Shaping a minibinder against a phage tail assembly chaperone

A single tyrosine stood in the binding site, on a helix that carried both greasy and acidic side chains. It belonged to the target, the phage tail assembly chaperone protein (TAC) from Methylorubrum, shown here as a sequence that may be just one domain.

Target sequence: MKIQKVDAEKIENGAWVGEIPDMGDLRLKTKGLNNAGFRKLQQTLMAAVPRQDRHQGRLPPKVMDEISAKCLLNHALIDWENLEDENGQPIPYSKDQARAFLTDPAYRPFFDACVYAATVVGEEQAAADEADEGNSQTA

Starting 78-residue minibinder: MRTDRRLTDAELRRLYRLLWQYFGYFADVYSEAWRALREAPNVAALAEAIRRLSERYRSRDDPPAAEYLDAFEAEVRR

Predicted starting complex, target first:
Amino acid sequence: MKIQKVDAEKIENGAWVGEIPDMGDLRLKTKGLNNAGFRKLQQTLMAAVPRQDRHQGRLPPKVMDEISAKCLLNHALIDWENLEDENGQPIPYSKDQARAFLTDPAYRPFFDACVYAATVVGEEQAAADEADEGNSQTA
Amino acid sequence: MRTDRRLTDAELRRLYRLLWQYFGYFADVYSEAWRALREAPNVAALAEAIRRLSERYRSRDDPPAAEYLDAFEAEVRR
Repeated sequence: MKIQKVDAEKIENGAWVGEIPDMGDLRLKTKGLNNAGFRKLQQTLMAAVPRQDRHQGRLPPKVMDEISAKCLLNHALIDWENLEDENGQPIPYSKDQARAFLTDPAYRPFFDACVYAATVVGEEQAAADEADEGNSQTA
Repeated sequence: MRTDRRLTDAELRRLYRLLWQYFGYFADVYSEAWRALREAPNVAALAEAIRRLSERYRSRDDPPAAEYLDAFEAEVRR
């Protein structure tokens, strides 16, 4: 029995997204938004919000953003390319740098780009699954 | 015509941000509203798709999602 190795990128099951609106040549590698880890953490953090901080089941936008940043950081954003500092120097991916960009309101465009990219990945996967289900049996 | 007006890049970026702000809590309605935004050929088609979603979520006993869909439709029509 031969032991098999699995590529770390294949384990993560992410995809690269480019052509992100208003983000130039930025490319983000993300998992889809509907992965089990993302939605489970989102639900867990939502349930932990004190009832007095809710308005008829709704969370304030700031609380929503804080939960979203944690979900993106831990369960969606994996890597990026073509991100530069003020001096034109590449900023390599790191989880600490991702946390800084996702939690600082000054970098809201980056947060929005991550949401967009993860949504694209999730919707493309869902569309492929629907095509397989609807197609092969009903013809 | 105004009913056939295509969404501008600026409007798309604004609406994508609002989608997450309004619906990021509601995985199913987020996906449906996202597909509506991405697929709609013009403002009128998008607004109608969002209105139909709102009616469906009210009939499914999910008033909070429907209320956000109504607010989102208003933003689409601006």

All structures and binding outcomes here were computed, not measured. Residues below are the binder's unless marked as the target's.

At the start, helix 1 laid Tyr16 against that tyrosine, target Tyr116, paired Arg17 with target Asp112, and set Trp20 among target Leu33, Phe38, Met64, Ser68 and Val115. The next loop contributed Gly24 and Tyr25, helix 2 ran past target Thr119 and Glu123, and helix 4 reached target Arg58. Each round made swaps in the best design so far, the template.

1. Glutamate in place of Asp9, with arginine in place of both Gln21 and Tyr68, likely favored complex formation. On helix 1, the longer Glu9 reached target Asp22 and hydrogen-bonded to its backbone despite their like charges. Arg21 only grazed target Met64, and Arg68 gave up the tyrosine's packing against target Arg58. The new hydrogen bond was a plausible source of the gain, though no swap was tested alone. This design became the template.

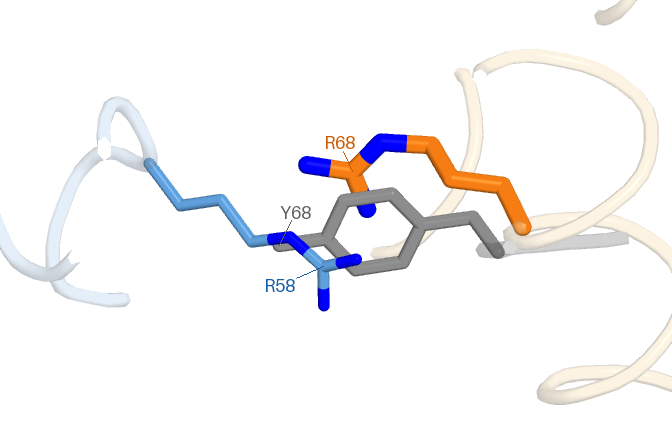
Arginine in place of Tyr68 beside target Arg58, with the old side chain gray, the new one orange and the target blue. Dashes in these pictures mark polar contacts in a single prediction; only those that persist from model to model count as bonds in the text.

2. Against the template, aspartate in place of Glu9, glutamine in place of Tyr30, methionine in place of Arg35 and lysine in place of Arg68 were predicted to leave a far poorer binder. No reliable bound arrangement emerged. On helix 2, Tyr30 had rested on target Leu33 and hydrogen-bonded to target Thr119, while Arg35 had paired with target Glu123. The loss could not be pinned on any single swap.

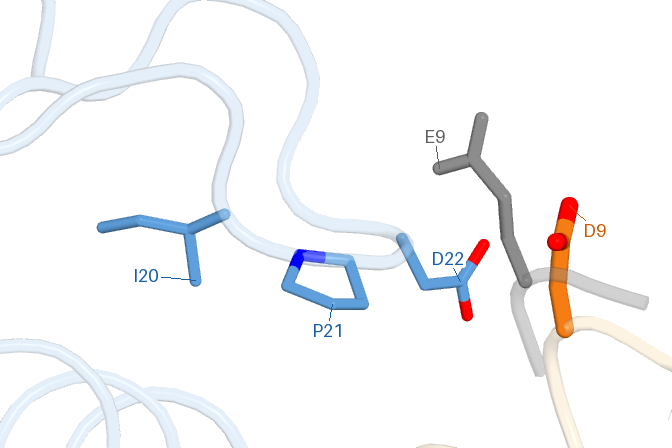
Aspartate in place of Glu9, overlaid on the template's pose near target Ile20, Pro21 and Asp22.

3. With proline in place of Trp20 and phenylalanine in place of Tyr25, the binder's modelled hold loosened greatly. Pro20 made no lasting contact, and Phe25 moved into the tryptophan's former spot among target Leu33, Ser68 and Val115. Gly24 lost its backbone hydrogen bonds to target Arg39 and Gln42. Proline is small and disrupts helices, so it may have both vacated the patch and distorted helix 1.

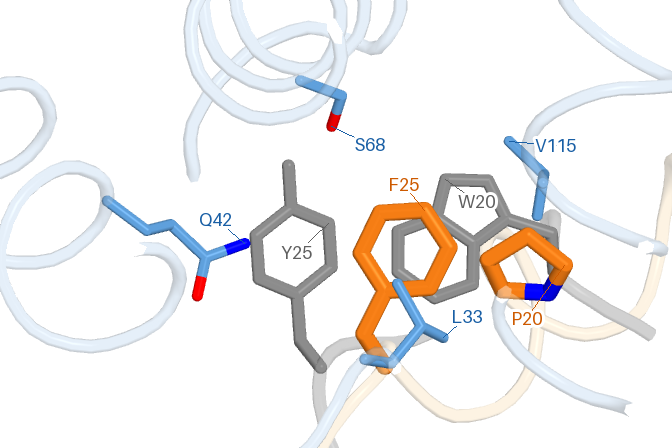
Proline in place of Trp20 and phenylalanine in place of Tyr25, with the old binder overlaid on the new pose near target Leu33, Gln42, Ser68 and Val115.

4. For isoleucine in place of Tyr16 and glutamine in place of Arg35, the computed binding verdict was neutral. Ile16 kept the contact with target Tyr116 but missed target Pro21, and uncharged Gln35 merely brushed target Glu123. Neither the ring nor that salt bridge seemed indispensable, and the template stayed.

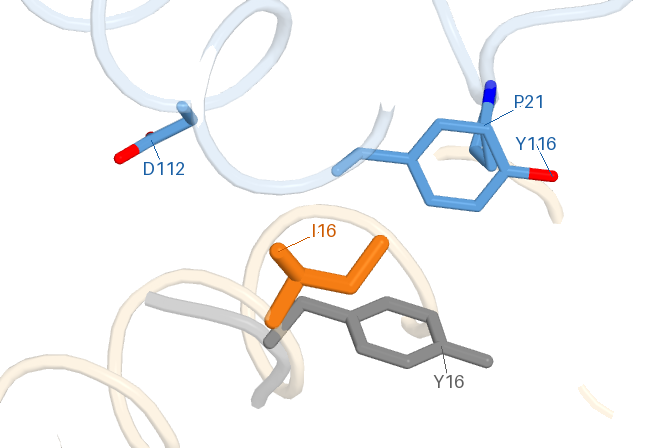
Isoleucine in place of Tyr16 near target Pro21, Asp112 and Tyr116.

5. Arginine in place of Ala10, phenylalanine in place of both Tyr25 and Ser31, and glutamate in place of Ala71 were a probable improvement. Arg10 formed a salt bridge with target Asp22, as did Glu71 on helix 4 with target Arg58. Phe25, lacking the hydroxyl, added target Leu59 and Ile67 to its contacts with target Gln42, Met46 and Met64. Phe31 traded a hydrogen bond to target Glu123 for broad packing on target Leu33, Thr119, Gly122, Glu123 and Ala126. Both charge pairing and nonpolar burial may have helped, and all four swaps entered the template.

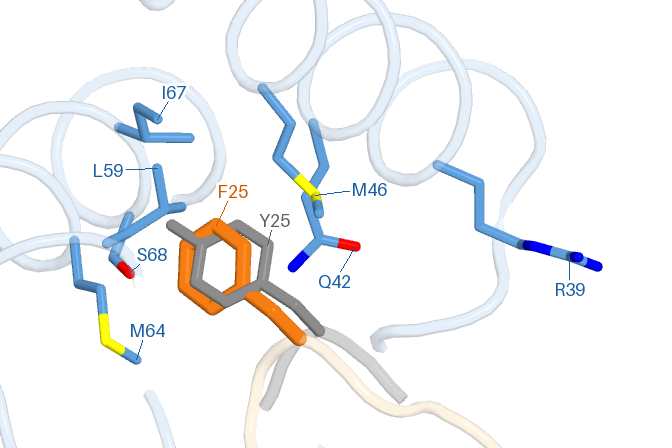
Phenylalanine in place of Tyr25 among target Gln42, Met46, Leu59, Met64 and Ile67.

6. With lysine in place of Glu9, tryptophan in place of Tyr16, asparagine in place of Trp20 and glutamate in place of Arg35, the binder was expected to bind far more weakly. Its position on the target became uncertain. Small, polar asparagine probably could not cover the tryptophan's greasy patch, and Glu35 would have faced the acids its predecessor paired with, target Glu123 and Glu130.

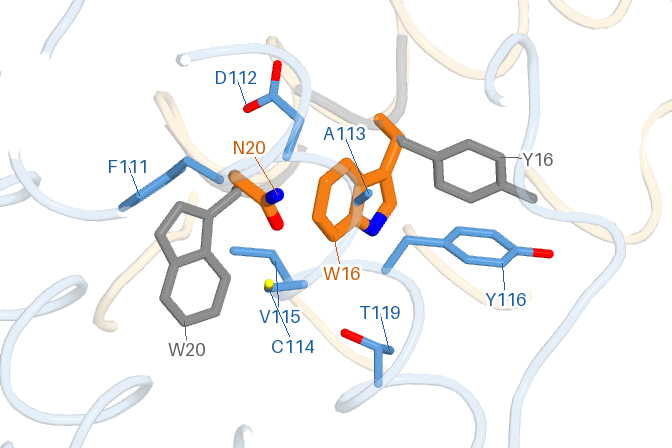
Asparagine in place of Trp20 and tryptophan in place of Tyr16, overlaid on the template's pose near target Phe111, Val115 and Tyr116.

7. Asparagine in place of Leu12, leucine in place of Glu32 and glutamine in place of Arg38 likely disfavored complex formation, and heavily. No new side chain held a steady contact, whereas Leu12 had leaned on target Pro21 and Arg38 had paired with target Glu123. Glu9 and Arg10 also lost their bonds to target Asp22, suggesting that helices 1 and 2 had both lost support.

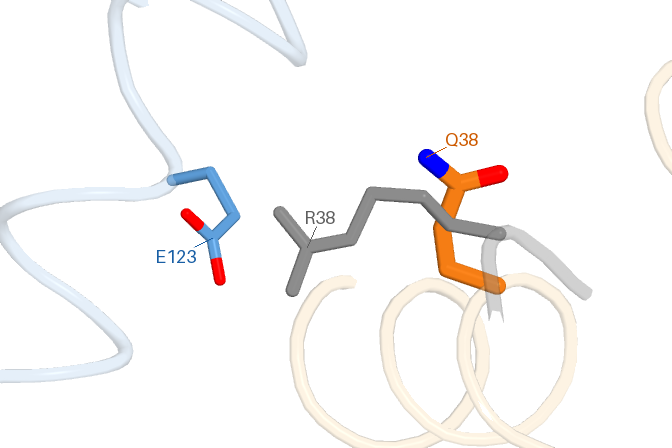
Glutamine in place of Arg38 near target Glu123.

8. Compared with the template, valine in place of Glu9 and leucine in place of Trp20 were predicted to make a much poorer binder. No dependable complex was found. Valine's side chain could not replace the hydrogen bond to target Asp22. Leucine, though greasy, lacked the tryptophan's broad ring and its NH donor, so hydrophobicity alone may not have sufficed beside target Phe38 and Ser68.

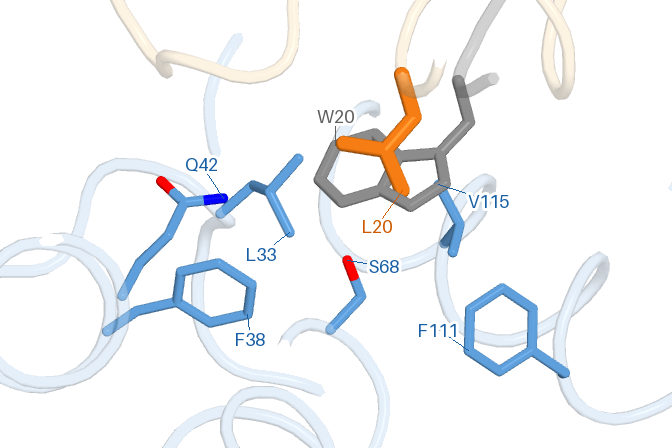
Leucine in place of Trp20 near target Leu33, Phe38, Ser68 and Val115.

9. With aspartate in place of Glu9, lysine in place of Arg13 and arginine in place of Phe31, the predicted hold was essentially unchanged. The shorter Asp9 hardly reached the target, but Lys13 preserved the salt bridge to target Asp22. Arg31 exchanged the ring's packing for a salt bridge to target Glu123, which Arg38 lost. The new pairing may have offset the losses, and the template stood.

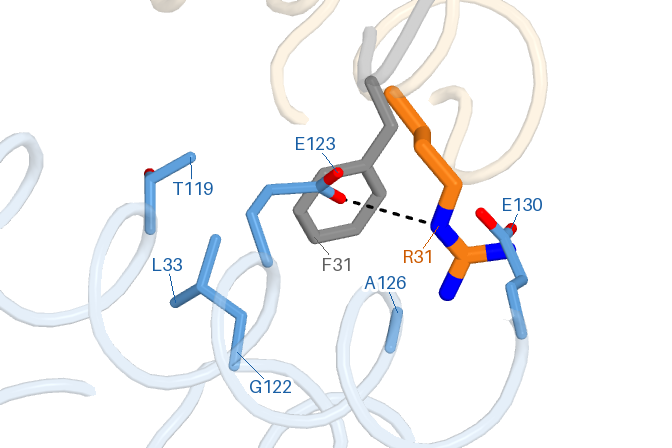
Arginine in place of Phe31 near target Leu33, Thr119, Glu123 and Ala126.

10. For tyrosine in place of Phe31 and isoleucine in place of Arg38, the computed verdict was strongly unfavorable. Tyr31 hydrogen-bonded to the backbone of target Thr119 but left target Leu33, Gly122 and Ala126. Ile38 surrendered the salt bridge to target Glu123 and, unlike in round 9, no new positive charge stepped in, which may explain the difference.

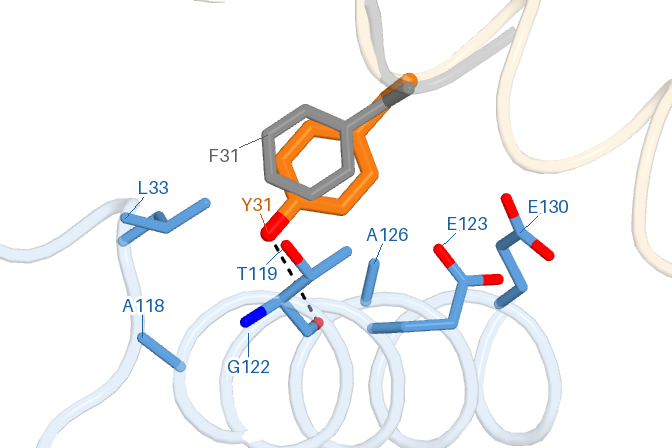
Tyrosine in place of Phe31 near target Leu33, Thr119, Gly122 and Glu123.

11. Tyrosine in place of both Arg13 and Glu71, with serine in place of Phe25, was a probable impairment, and a large one. The neutral tyrosines forfeited salt bridges to target Asp22 and Arg58, and Glu9 and Arg10 lost their bonds to target Asp22 too. Of the phenylalanine's partners, little Ser25 kept only target Met46. Any of these losses could have contributed.

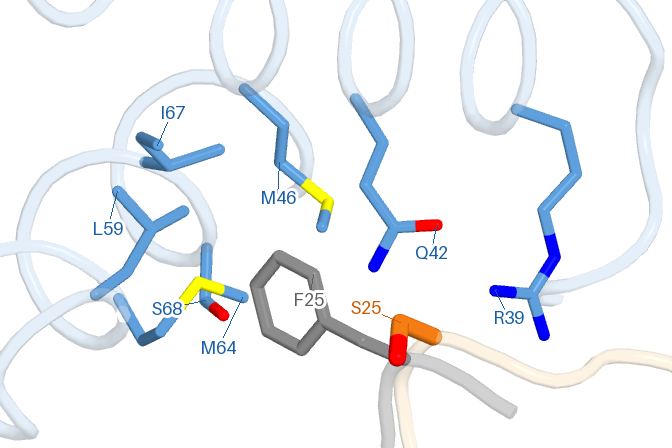
Serine in place of Phe25 near target Gln42, Met46, Leu59 and Met64.

12. With proline in place of Leu7 and arginine in place of Glu32, the binder was expected to bind more strongly. Neither new residue steadily touched the target, so direct contacts did not explain the gain, although Arg13 acquired a salt bridge to target Asp112. Proline may have stiffened the loop before helix 1, and arginine may have suited the acidic surroundings of target Glu130. Both swaps joined the template.

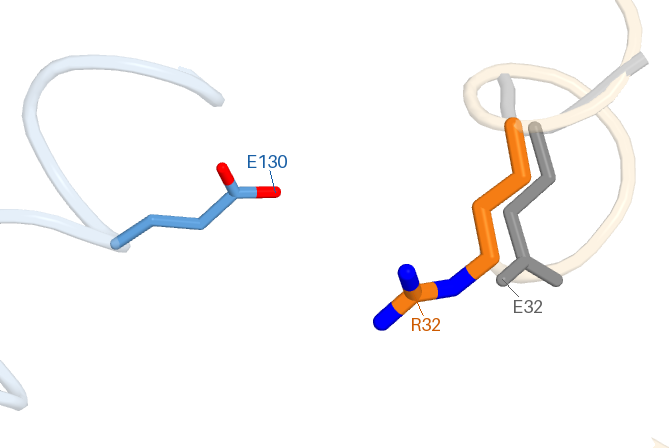
Arginine in place of Glu32 near target Glu130.

13. Asparagine in place of Arg10, arginine in place of both Leu12 and Phe25, and glutamine in place of Glu71 likely disfavored complex formation by a wide margin. Asn10 hydrogen-bonded to target Asp22, and Arg12 still met target Pro21. However, Arg25 retained only target Met46, and Gln71 lost the pairing with target Arg58. A charge in a largely greasy patch and a missing salt bridge were both plausible causes.

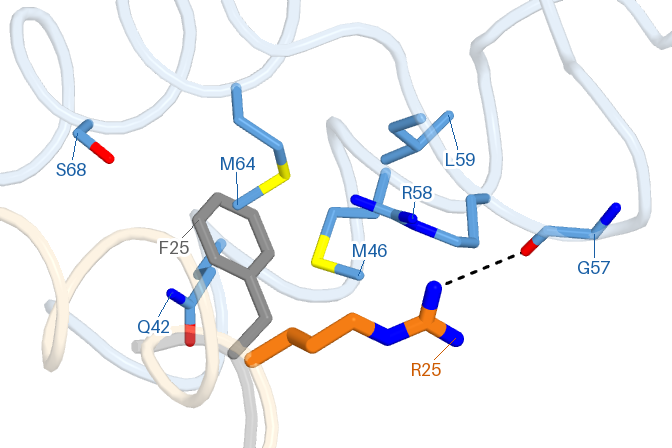
Arginine in place of Phe25 near target Met46, Arg58, Leu59 and Met64.

14. Against the template, tryptophan in place of Tyr30 and glutamate in place of Arg38 were predicted to leave a far poorer binder. Trp30 kept the tyrosine's contacts and added target Val115, but Leu12 and Tyr16 slipped off target Pro21. Glu38 reversed the charge that had paired with target Glu123. Repulsion was a reasonable suspect, though the bulkier ring may also have shifted the fit.

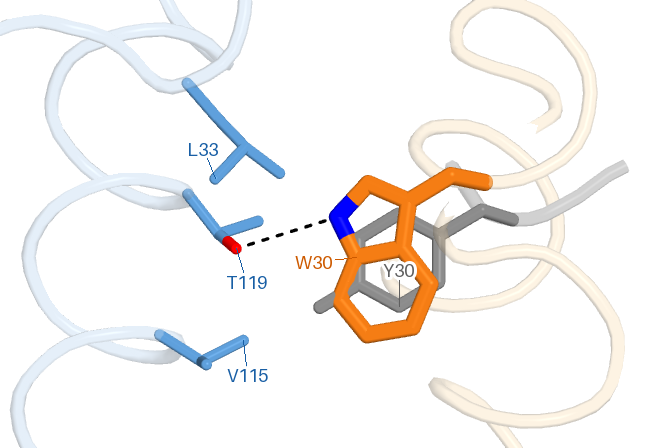
Tryptophan in place of Tyr30 near target Leu33, Val115 and Thr119.

15. With serine in place of Gly24 and glutamine in place of Phe25, the modelled hold stayed about the same. Ser24 kept the backbone hydrogen bond to target Gln42 but not to target Arg39, and Gln25 still lay against target Met46 and Met64. A long, uncharged side chain apparently could stand in for the ring, at least with Glu71 present. The template was retained.

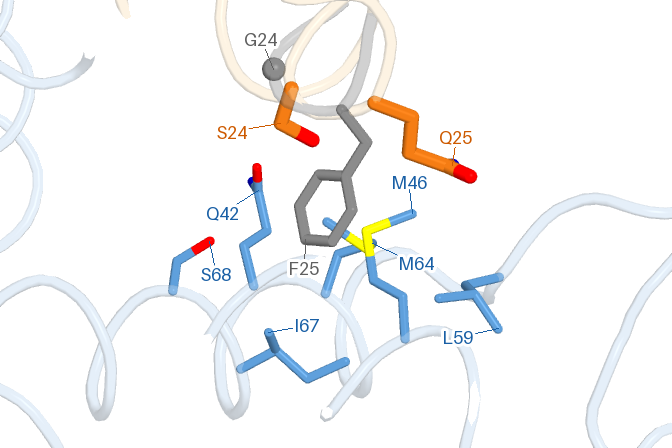
Glutamine in place of Phe25 and serine in place of Gly24 near target Gln42, Met46 and Met64.

16. For methionine in place of Arg21, lysine in place of Phe25 and tyrosine in place of Glu71, the predicted verdict was unfavorable. Met21 stayed against target Pro61 but lost a salt bridge to target Asp65, Lys25 kept only target Met46, and Tyr71 let go of target Arg58. As in rounds 11 and 13, positions 25 and 71 changed together, so their effects could not be separated.

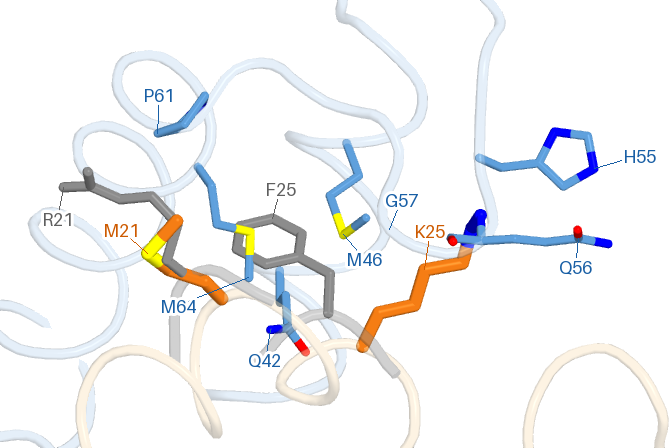
Lysine in place of Phe25 and methionine in place of Arg21 near target Met46, Pro61 and Met64.

17. Asparagine in place of Arg13 and glutamate in place of Tyr30 were probably a severe impairment. The binder could not be placed with confidence. Arg13 had bridged target Asp22 and Asp112, a job poorly suited to short, neutral asparagine, and Glu30 would have brought a charge to where a ring had covered target Leu33.

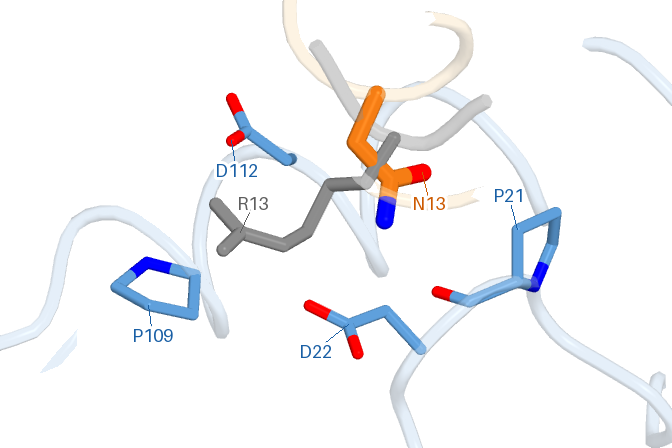
Asparagine in place of Arg13, overlaid on the template's pose near target Pro21, Asp22, Pro109 and Asp112.

The best design overall came from round 12 and was predicted to bind far better than the start, with a confidently modelled interface. It carried Pro7, Glu9, Arg10, Arg21, Phe25, Phe31, Arg32, Arg68 and Glu71 from rounds 1, 5 and 12.

Final sequence: MRTDRRPTERELRRLYRLLWRYFGFFADVYFRAWRALREAPNVAALAEAIRRLSERYRSRDDPPAAERLDEFEAEVRR

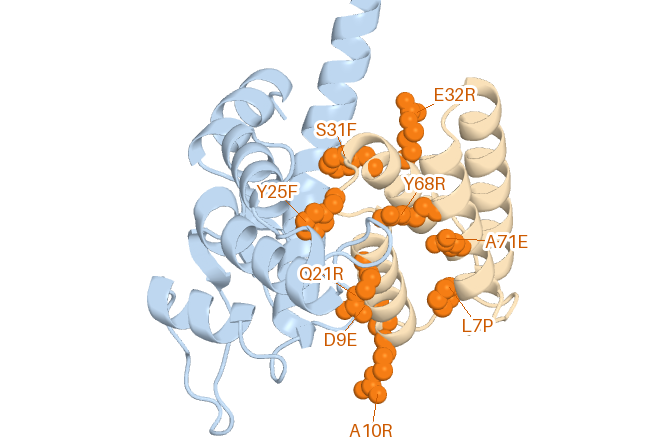
The final complex, with the target pale blue, the binder pale orange and side chains that differ from the start as orange spheres.

The predictions favored an aromatic center: Trp20 against target Leu33, Phe38, Ser68 and Val115, with Tyr30, Phe31 and Trp34 along the helix bearing target Thr119. Position 25 suited a sizable, uncharged side chain reaching target Met46 and Met64. Around this center they favored complementary charges: positive residues at 13 and 17 for target Asp22 and Asp112, at 21 for target Asp65 and at 38 for target Glu123, and glutamate at 71 for target Arg58. Isoleucine at 16, arginine at 31 and glutamine at 35 appeared tolerable.

The predictions went against designs that replaced Trp20, Tyr30, Arg38 or Leu12, removed the positive charge at 13, or put a tiny or positive residue at 25 while giving up Glu71. Because swaps always came in groups, and Arg17 and Trp34 were never varied, each of these preferences remained an inference.